A nanobody against flagellar protein FlgN

An aspartate on a helix of FlgN, from Gallaecimonas, puts a negative charge beside a stretch of polar and greasy side chains where the starting nanobody sits. Every structure and outcome here is a model's prediction, and no binding has been measured in an assay.

The target, possibly one domain of the protein: MTVKEKLAALVKGVKADIVRCEELQKLLRHQERLLTRTDTDGLTHLNLVLTPTLDALAGSARERSSLLDGLGFGNGDDAMQLLLTKLPEKMSNDVAALWQALGQRLSQCKSINERNGHLLASQQELLAEVIGRTPLEYGVES

The starting nanobody: EVQLVESGGGVVQPGGSLRLSCVASRIGYNLNVVAWYRQTPGNQRDWLATILSNGTTEYADSVKGRFTVSRDNAKNTVYLQMNSLRPEDTALYYCRDFRGVYWGQGTLVTVSS

Modelled complex:
Amino acid sequence: MTVKEKLAALVKGVKADIVRCEELQKLLRHQERLLTRTDTDGLTHLNLVLTPTLDALAGSARERSSLLDGLGFGNGDDAMQLLLTKLPEKMSNDVAALWQALGQRLSQCKSINERNGHLLASQQELLAEVIGRTPLEYGVES
Amino acid sequence: EVQLVESGGGVVQPGGSLRLSCVASRIGYNLNVVAWYRQTPGNQRDWLATILSNGTTEYADSVKGRFTVSRDNAKNTVYLQMNSLRPEDTALYYCRDFRGVYWGQGTLVTVSS
Repeated sequence: MTVKEKLAALVKGVKADIVRCEELQKLLRHQERLLTRTDTDGLTHLNLVLTPTLDALAGSARERSSLLDGLGFGNGDDAMQLLLTKLPEKMSNDVAALWQALGQRLSQCKSINERNGHLLASQQELLAEVIGRTPLEYGVES
Repeated sequence: EVQLVESGGGVVQPGGSLRLSCVASRIGYNLNVVAWYRQTPGNQRDWLATILSNGTTEYADSVKGRFTVSRDNAKNTVYLQMNSLRPEDTALYYCRDFRGVYWGQGTLVTVSS
């Protein structure tokens, strides 16, 4: 892939992940309601959708890391930010806004996940992987 | 909502030195990847230096060997040490944190004999 193609794929993936996080938030709020009612059949059915959603986010996070590494920015926690320092100012601002939006949605999902307290270990592991690849800003709301 | 604040600018003779500071206005906001830029009237901002959260640094060729970026995470502050200043270094200097789109207001550096 060319540099331009890698950048396009990275932006497309962040945009897609924002949408996936909005879906994930709805699923986690539904999980909260089912936990409150102790609805075990409902929880089993919810996992049929929740697990693939988490898998898609985790896969997208790994692809993002691979794209950043292929662009020469490594696979560390600062790779996206380093890319942003190299982009023309307008493009850097646009991509940074998308990146911040994704971080905010993941932070919201993390909050609901922690309240639910009864998530499956695999679900917690996948969400932790996604969060670990996205810088979150403490104390900032939408 | 978050503002970065640059300080330490002023008037200095050629060959002189200045140290600029960059802090966040919001308590609890930790600086992440920070870069320094400068701007002269009528021109785009020029990138000068970047410091990563782990302290790794990178410099533009125009300032290598003269400018040093550093950080003190305990004070949540990033510095730009500018040595051997030249009249062409006269500019408005900005810091930017790359967790989002946060810029400072700039601090003016004037190098004049």

Numbering runs sequentially along each chain, with no antibody scheme. The aspartate is target D78. Each variant is built on the best design so far, called the reference, and compared with it.

Variant 1 changes R to L at position 96 in CDR3, where the arginine hydrogen-bonds to target S92 and N93. It ranks worse. The model cannot place it reliably, perhaps because leucine has no polar tip to offer those residues.

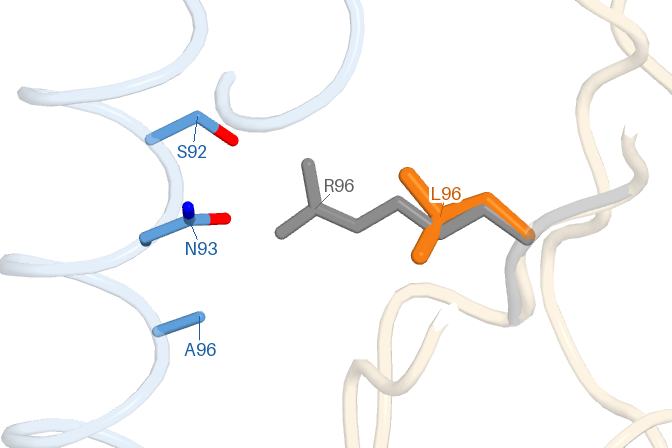
R to L at 96, overlaid on the reference pose by target S92, N93 and A96, with the old side chain gray, the new orange and the target blue. Here and below, any dashes link polar atoms that lie close in one sampled model; the description keeps to bonds found in a majority of the models.

Variant 2 changes G to S at position 100, a CDR3 glycine that grazes target A96 and Q100. The ranking falls, and the pose is uncertain. The loop may need glycine's flexibility or small size.

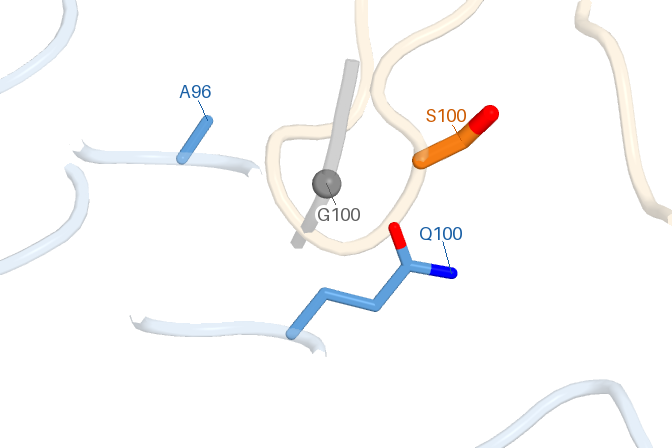
G to S at 100, near target A96 and Q100.

Variant 3 pairs N to Q at position 54 in CDR2 with G to Q at position 100. The asparagine brushes target D78, and the glycine lies by target A96 and Q100. This pair ranks worse, with no dependable pose. That fits a preference for glycine at 100, though the edit at 54 may contribute.

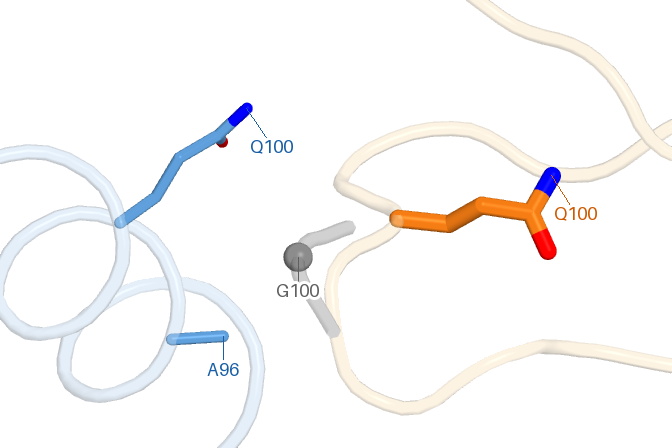
G to Q at 100, overlaid on the reference pose by target A96 and Q100.

Variant 4 changes F to M at position 98 in CDR3, whose ring rests against target Q81, L84 and T85. It ranks better and becomes the reference. Methionine keeps those neighbors, and its flexible chain probably fits among them more easily. Binder R45 now meets target E89 and binder L52 meets target L82, while binder R96 loses its bond to target N93 and binder W103 leaves E89.

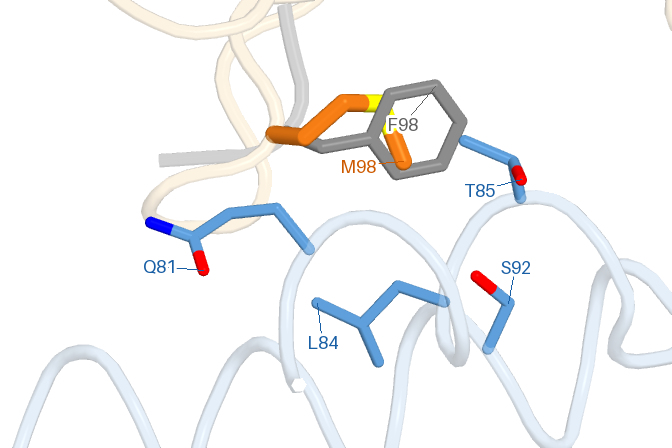
F to M at 98, among target Q81, L84, T85 and S92.

Variant 5 combines E to D at position 58 in CDR2 with R to A at position 96. The glutamate forms a salt bridge with target K86, and the arginine bonds to target S92. The result ranks far worse, and no credible placement emerges. Both edits shorten a side chain that reaches a polar partner, so either could be responsible.

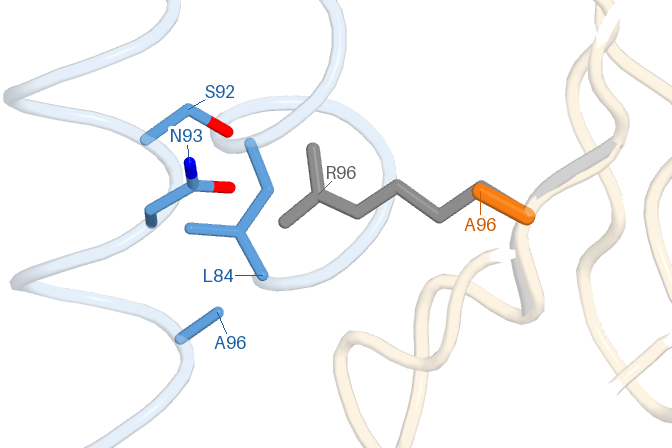
R to A at 96, overlaid on the reference pose by target L84, S92, N93 and A96.

Variant 6 changes N to S at position 32 in CDR1 and V to N at position 101 in CDR3. The asparagine skims target D78 and Q81. The valine lies against target N93, A96 and A97, with its backbone bonded to target Q100. The pair ranks better, and both edits carry forward. Binder S32 only brushes Q81, while binder N101 hydrogen-bonds to N93 and still rests on A96. Binder Y37 gains a bond to the backbone of target T85, binder W47 meets target K86, and binder G100 bonds to Q100. Binder Y102 loses Q100, and binder W103 loses a bond to N93. An amide plausibly suits N93 better than valine does, but neither edit is tested alone.

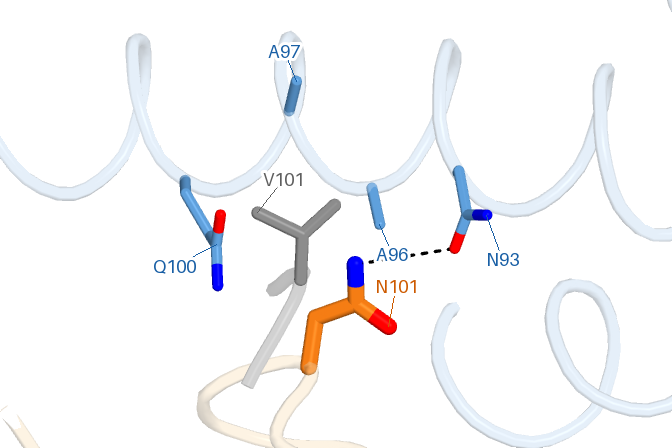
V to N at 101, beside target N93, A96, A97 and Q100.

Variant 7 makes L to F at position 52 in CDR2 and R to T at position 99 in CDR3. The leucine leans on target D78 and L82, and the arginine has only glancing contact with target Q81 and Q100. Together they rank far worse, leaving the pose unresolved. A ring may crowd D78, although losing the arginine could matter too.

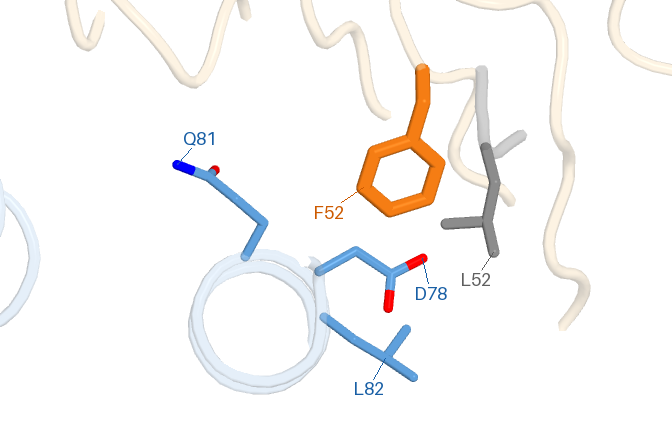
L to F at 52, near target D78, Q81 and L82.

Variant 8 changes L to G at position 31, a CDR1 residue with no lasting hold on the target. The ranking is about level, so the reference stays. Glycine makes no steady contact either. Binder S53 gains bonds to target D78 and binder W47 meets target T85, while binder Y37 loses its T85 bond. The leucine seems dispensable.

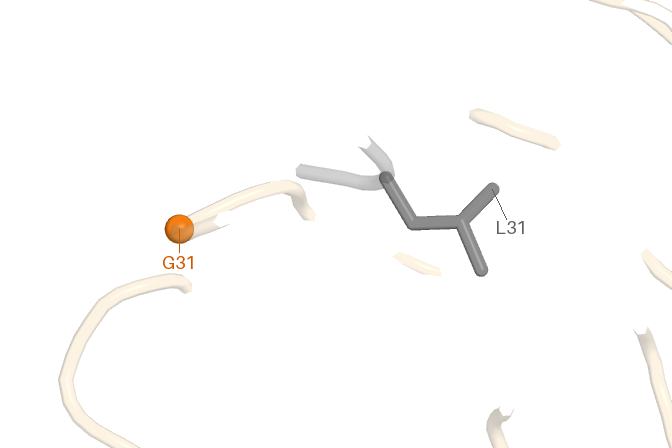
L to G at 31, with the old binder overlaid on the new pose and no target residue close enough to draw.

Variant 9 changes R to N at position 99, where the arginine just reaches target Q81 and Q100. It ranks worse. Asparagine settles against Q81 and hydrogen-bonds to it, but the bonds from binder Y37 to target T85 and binder N101 to target N93 disappear. The local gain may come at the cost of a shifted fit elsewhere.

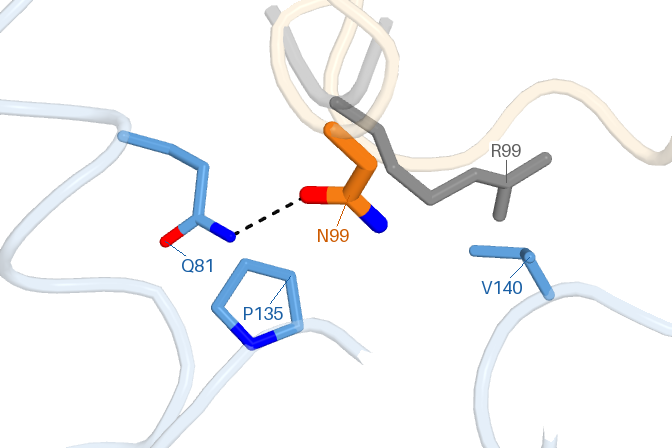
R to N at 99, with target Q81, P135 and V140.

Variant 10 joins V to K at position 33 in CDR1 with M to L at position 98. The valine sits against target D78 and Q81, and the methionine against target Q81, L84 and T85. This combination ranks far worse, with no trustworthy pose. Lysine may be too long despite the nearby negative charge, or branched leucine may fit poorly.

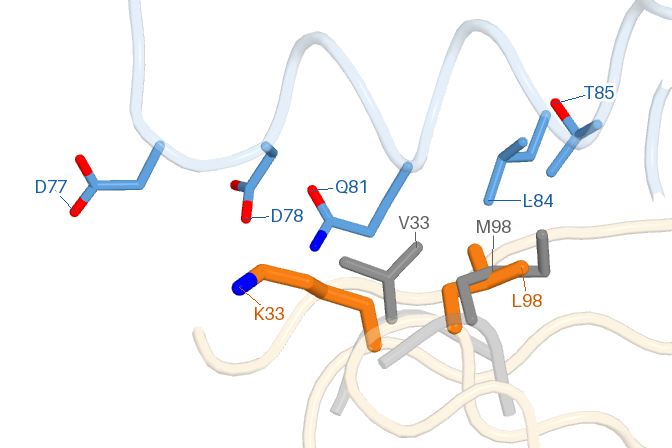
M to L at 98 and V to K at 33, by target D77, D78, Q81, L84 and T85.

Variant 11 changes A to H at position 35 in CDR1, which lightly touches target T85. The ranking drops steeply, and the model finds no convincing placement. There is probably too little room for a ring against the helix.

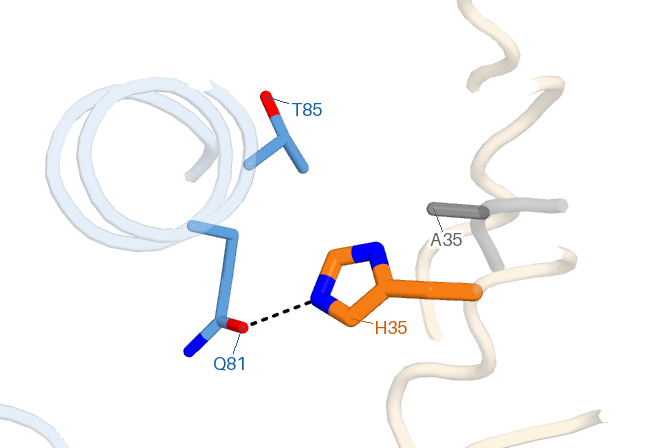
A to H at 35, near target Q81 and T85.

Variant 12 changes L to S at position 52, removing the leucine that lies on target D78 and L82. It ranks better and takes over as the reference. Serine only grazes D78, but binder Y37 and W47 now press on target T85, and the backbone of binder S53 bonds to D78. A small polar residue likely lets its neighbors settle closer, which is consistent with the poor showing of the phenylalanine pair.

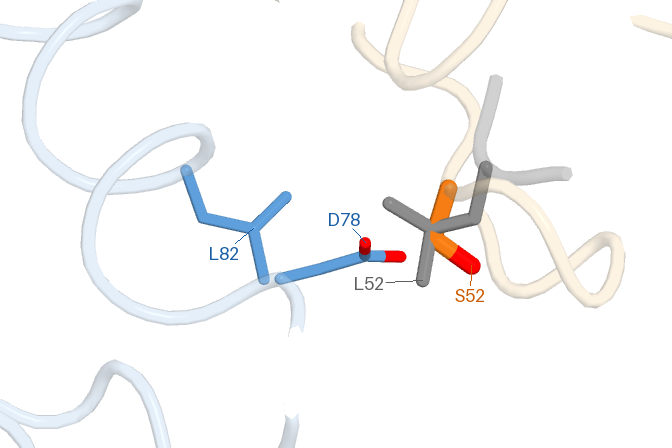
L to S at 52, beside target D78 and L82.

Variant 13 makes S to T at position 53 and N to S at position 54, both in CDR2. The serine bonds to target D78 through backbone and side chain, while the asparagine has no steady partner. The ranking hardly moves, and neither edit is kept. Binder T53 only skims D78, and binder S54 stays free. The contacts do not explain why losing the bonds costs so little.

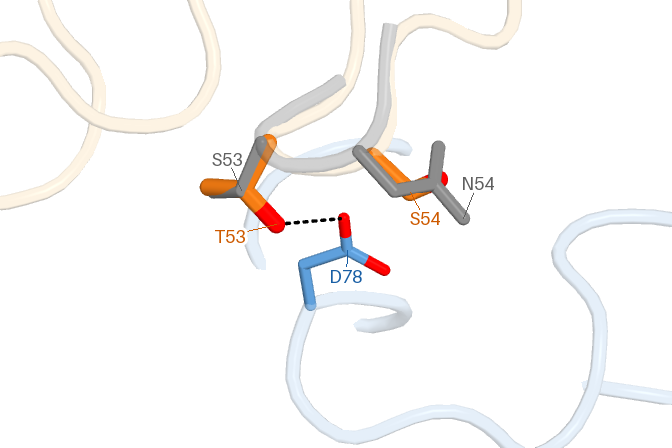
S to T at 53 and N to S at 54, near target D78.

Variant 14 combines L to G at position 31, where leucine still has no stable contact, with S to T at position 53, the partner of target D78. It ranks about the same, leaving the reference in place. Threonine keeps a bond to D78, and the backbones of binder G31 and V33 bond to target Q81. V33 also meets target L82, and binder V2 meets target Y138. Binder Y37 no longer presses on target T85, and binder R96 loses a bond to the backbone of target L84. Gains and losses appear to cancel.

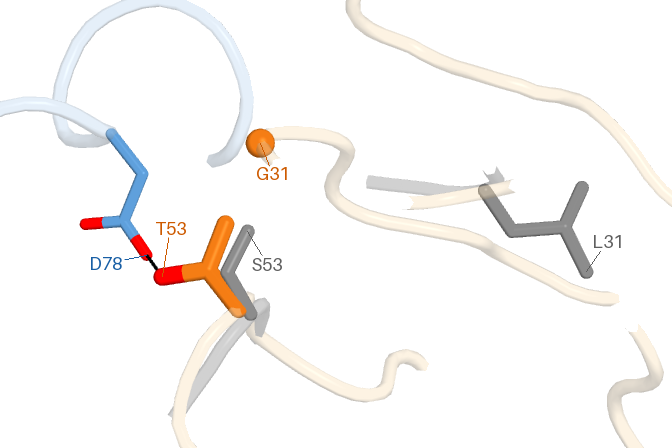
S to T at 53 and L to G at 31, with target D78.

Variant 15 changes S to T at position 53 alone, again replacing the serine bonded to target D78. It ranks level with the reference and is not kept. Threonine preserves the backbone and side-chain bonds, presumably because it also carries a hydroxyl, though binder Y37 eases off target T85.

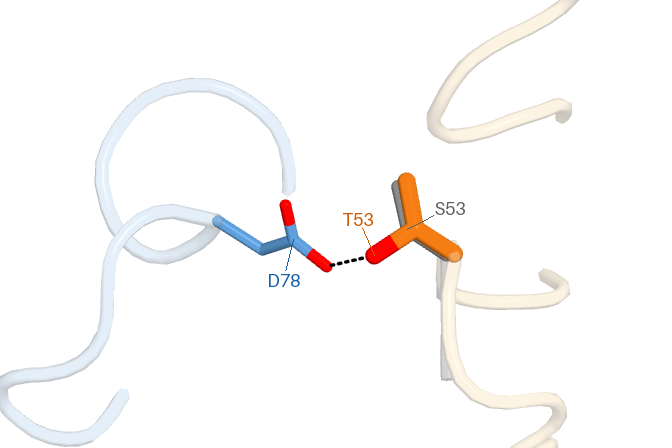
S to T at 53, beside target D78.

The best design overall is variant 12, carrying N to S at 32, L to S at 52, F to M at 98 and V to N at 101. It ranks far better than the start, and its predicted interface is moderately confident.

Its sequence: EVQLVESGGGVVQPGGSLRLSCVASRIGYNLSVVAWYRQTPGNQRDWLATISSNGTTEYADSVKGRFTVSRDNAKNTVYLQMNSLRPEDTALYYCRDMRGNYWGQGTLVTVSS

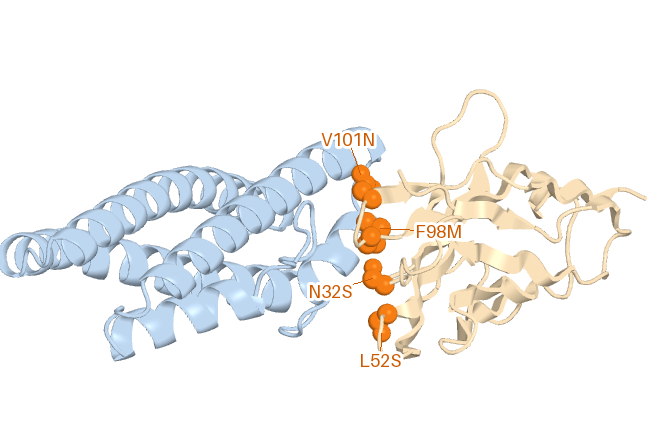
The final complex, with the target pale blue, the binder pale orange and side chains that differ from the start as orange spheres.

Against this target, the predictions favor small residues facing the helix near D78: valine at binder position 33, alanine at 35, serine at 52, and serine or threonine at 53. Flexible methionine at 98 suits target Q81, L84 and T85, while framework Y37 and W47 cover T85. The modelled salt bridges pair binder E58 with target K86 and binder R45 with target E89.

In CDR3, the predictions favor arginine at 96 for target S92 and the L84 backbone, arginine at 99 by target Y138, and glycine at 100 by target Q100. Asparagine at 101 suits target N93, though it is tested only alongside serine at 32. The changes to avoid are a ring at 35 and the tested replacements at 96, 99 and 100. A ring at 52, lysine at 33, aspartate at 58 and leucine at 98 are also suspect, but each appears only in a pair.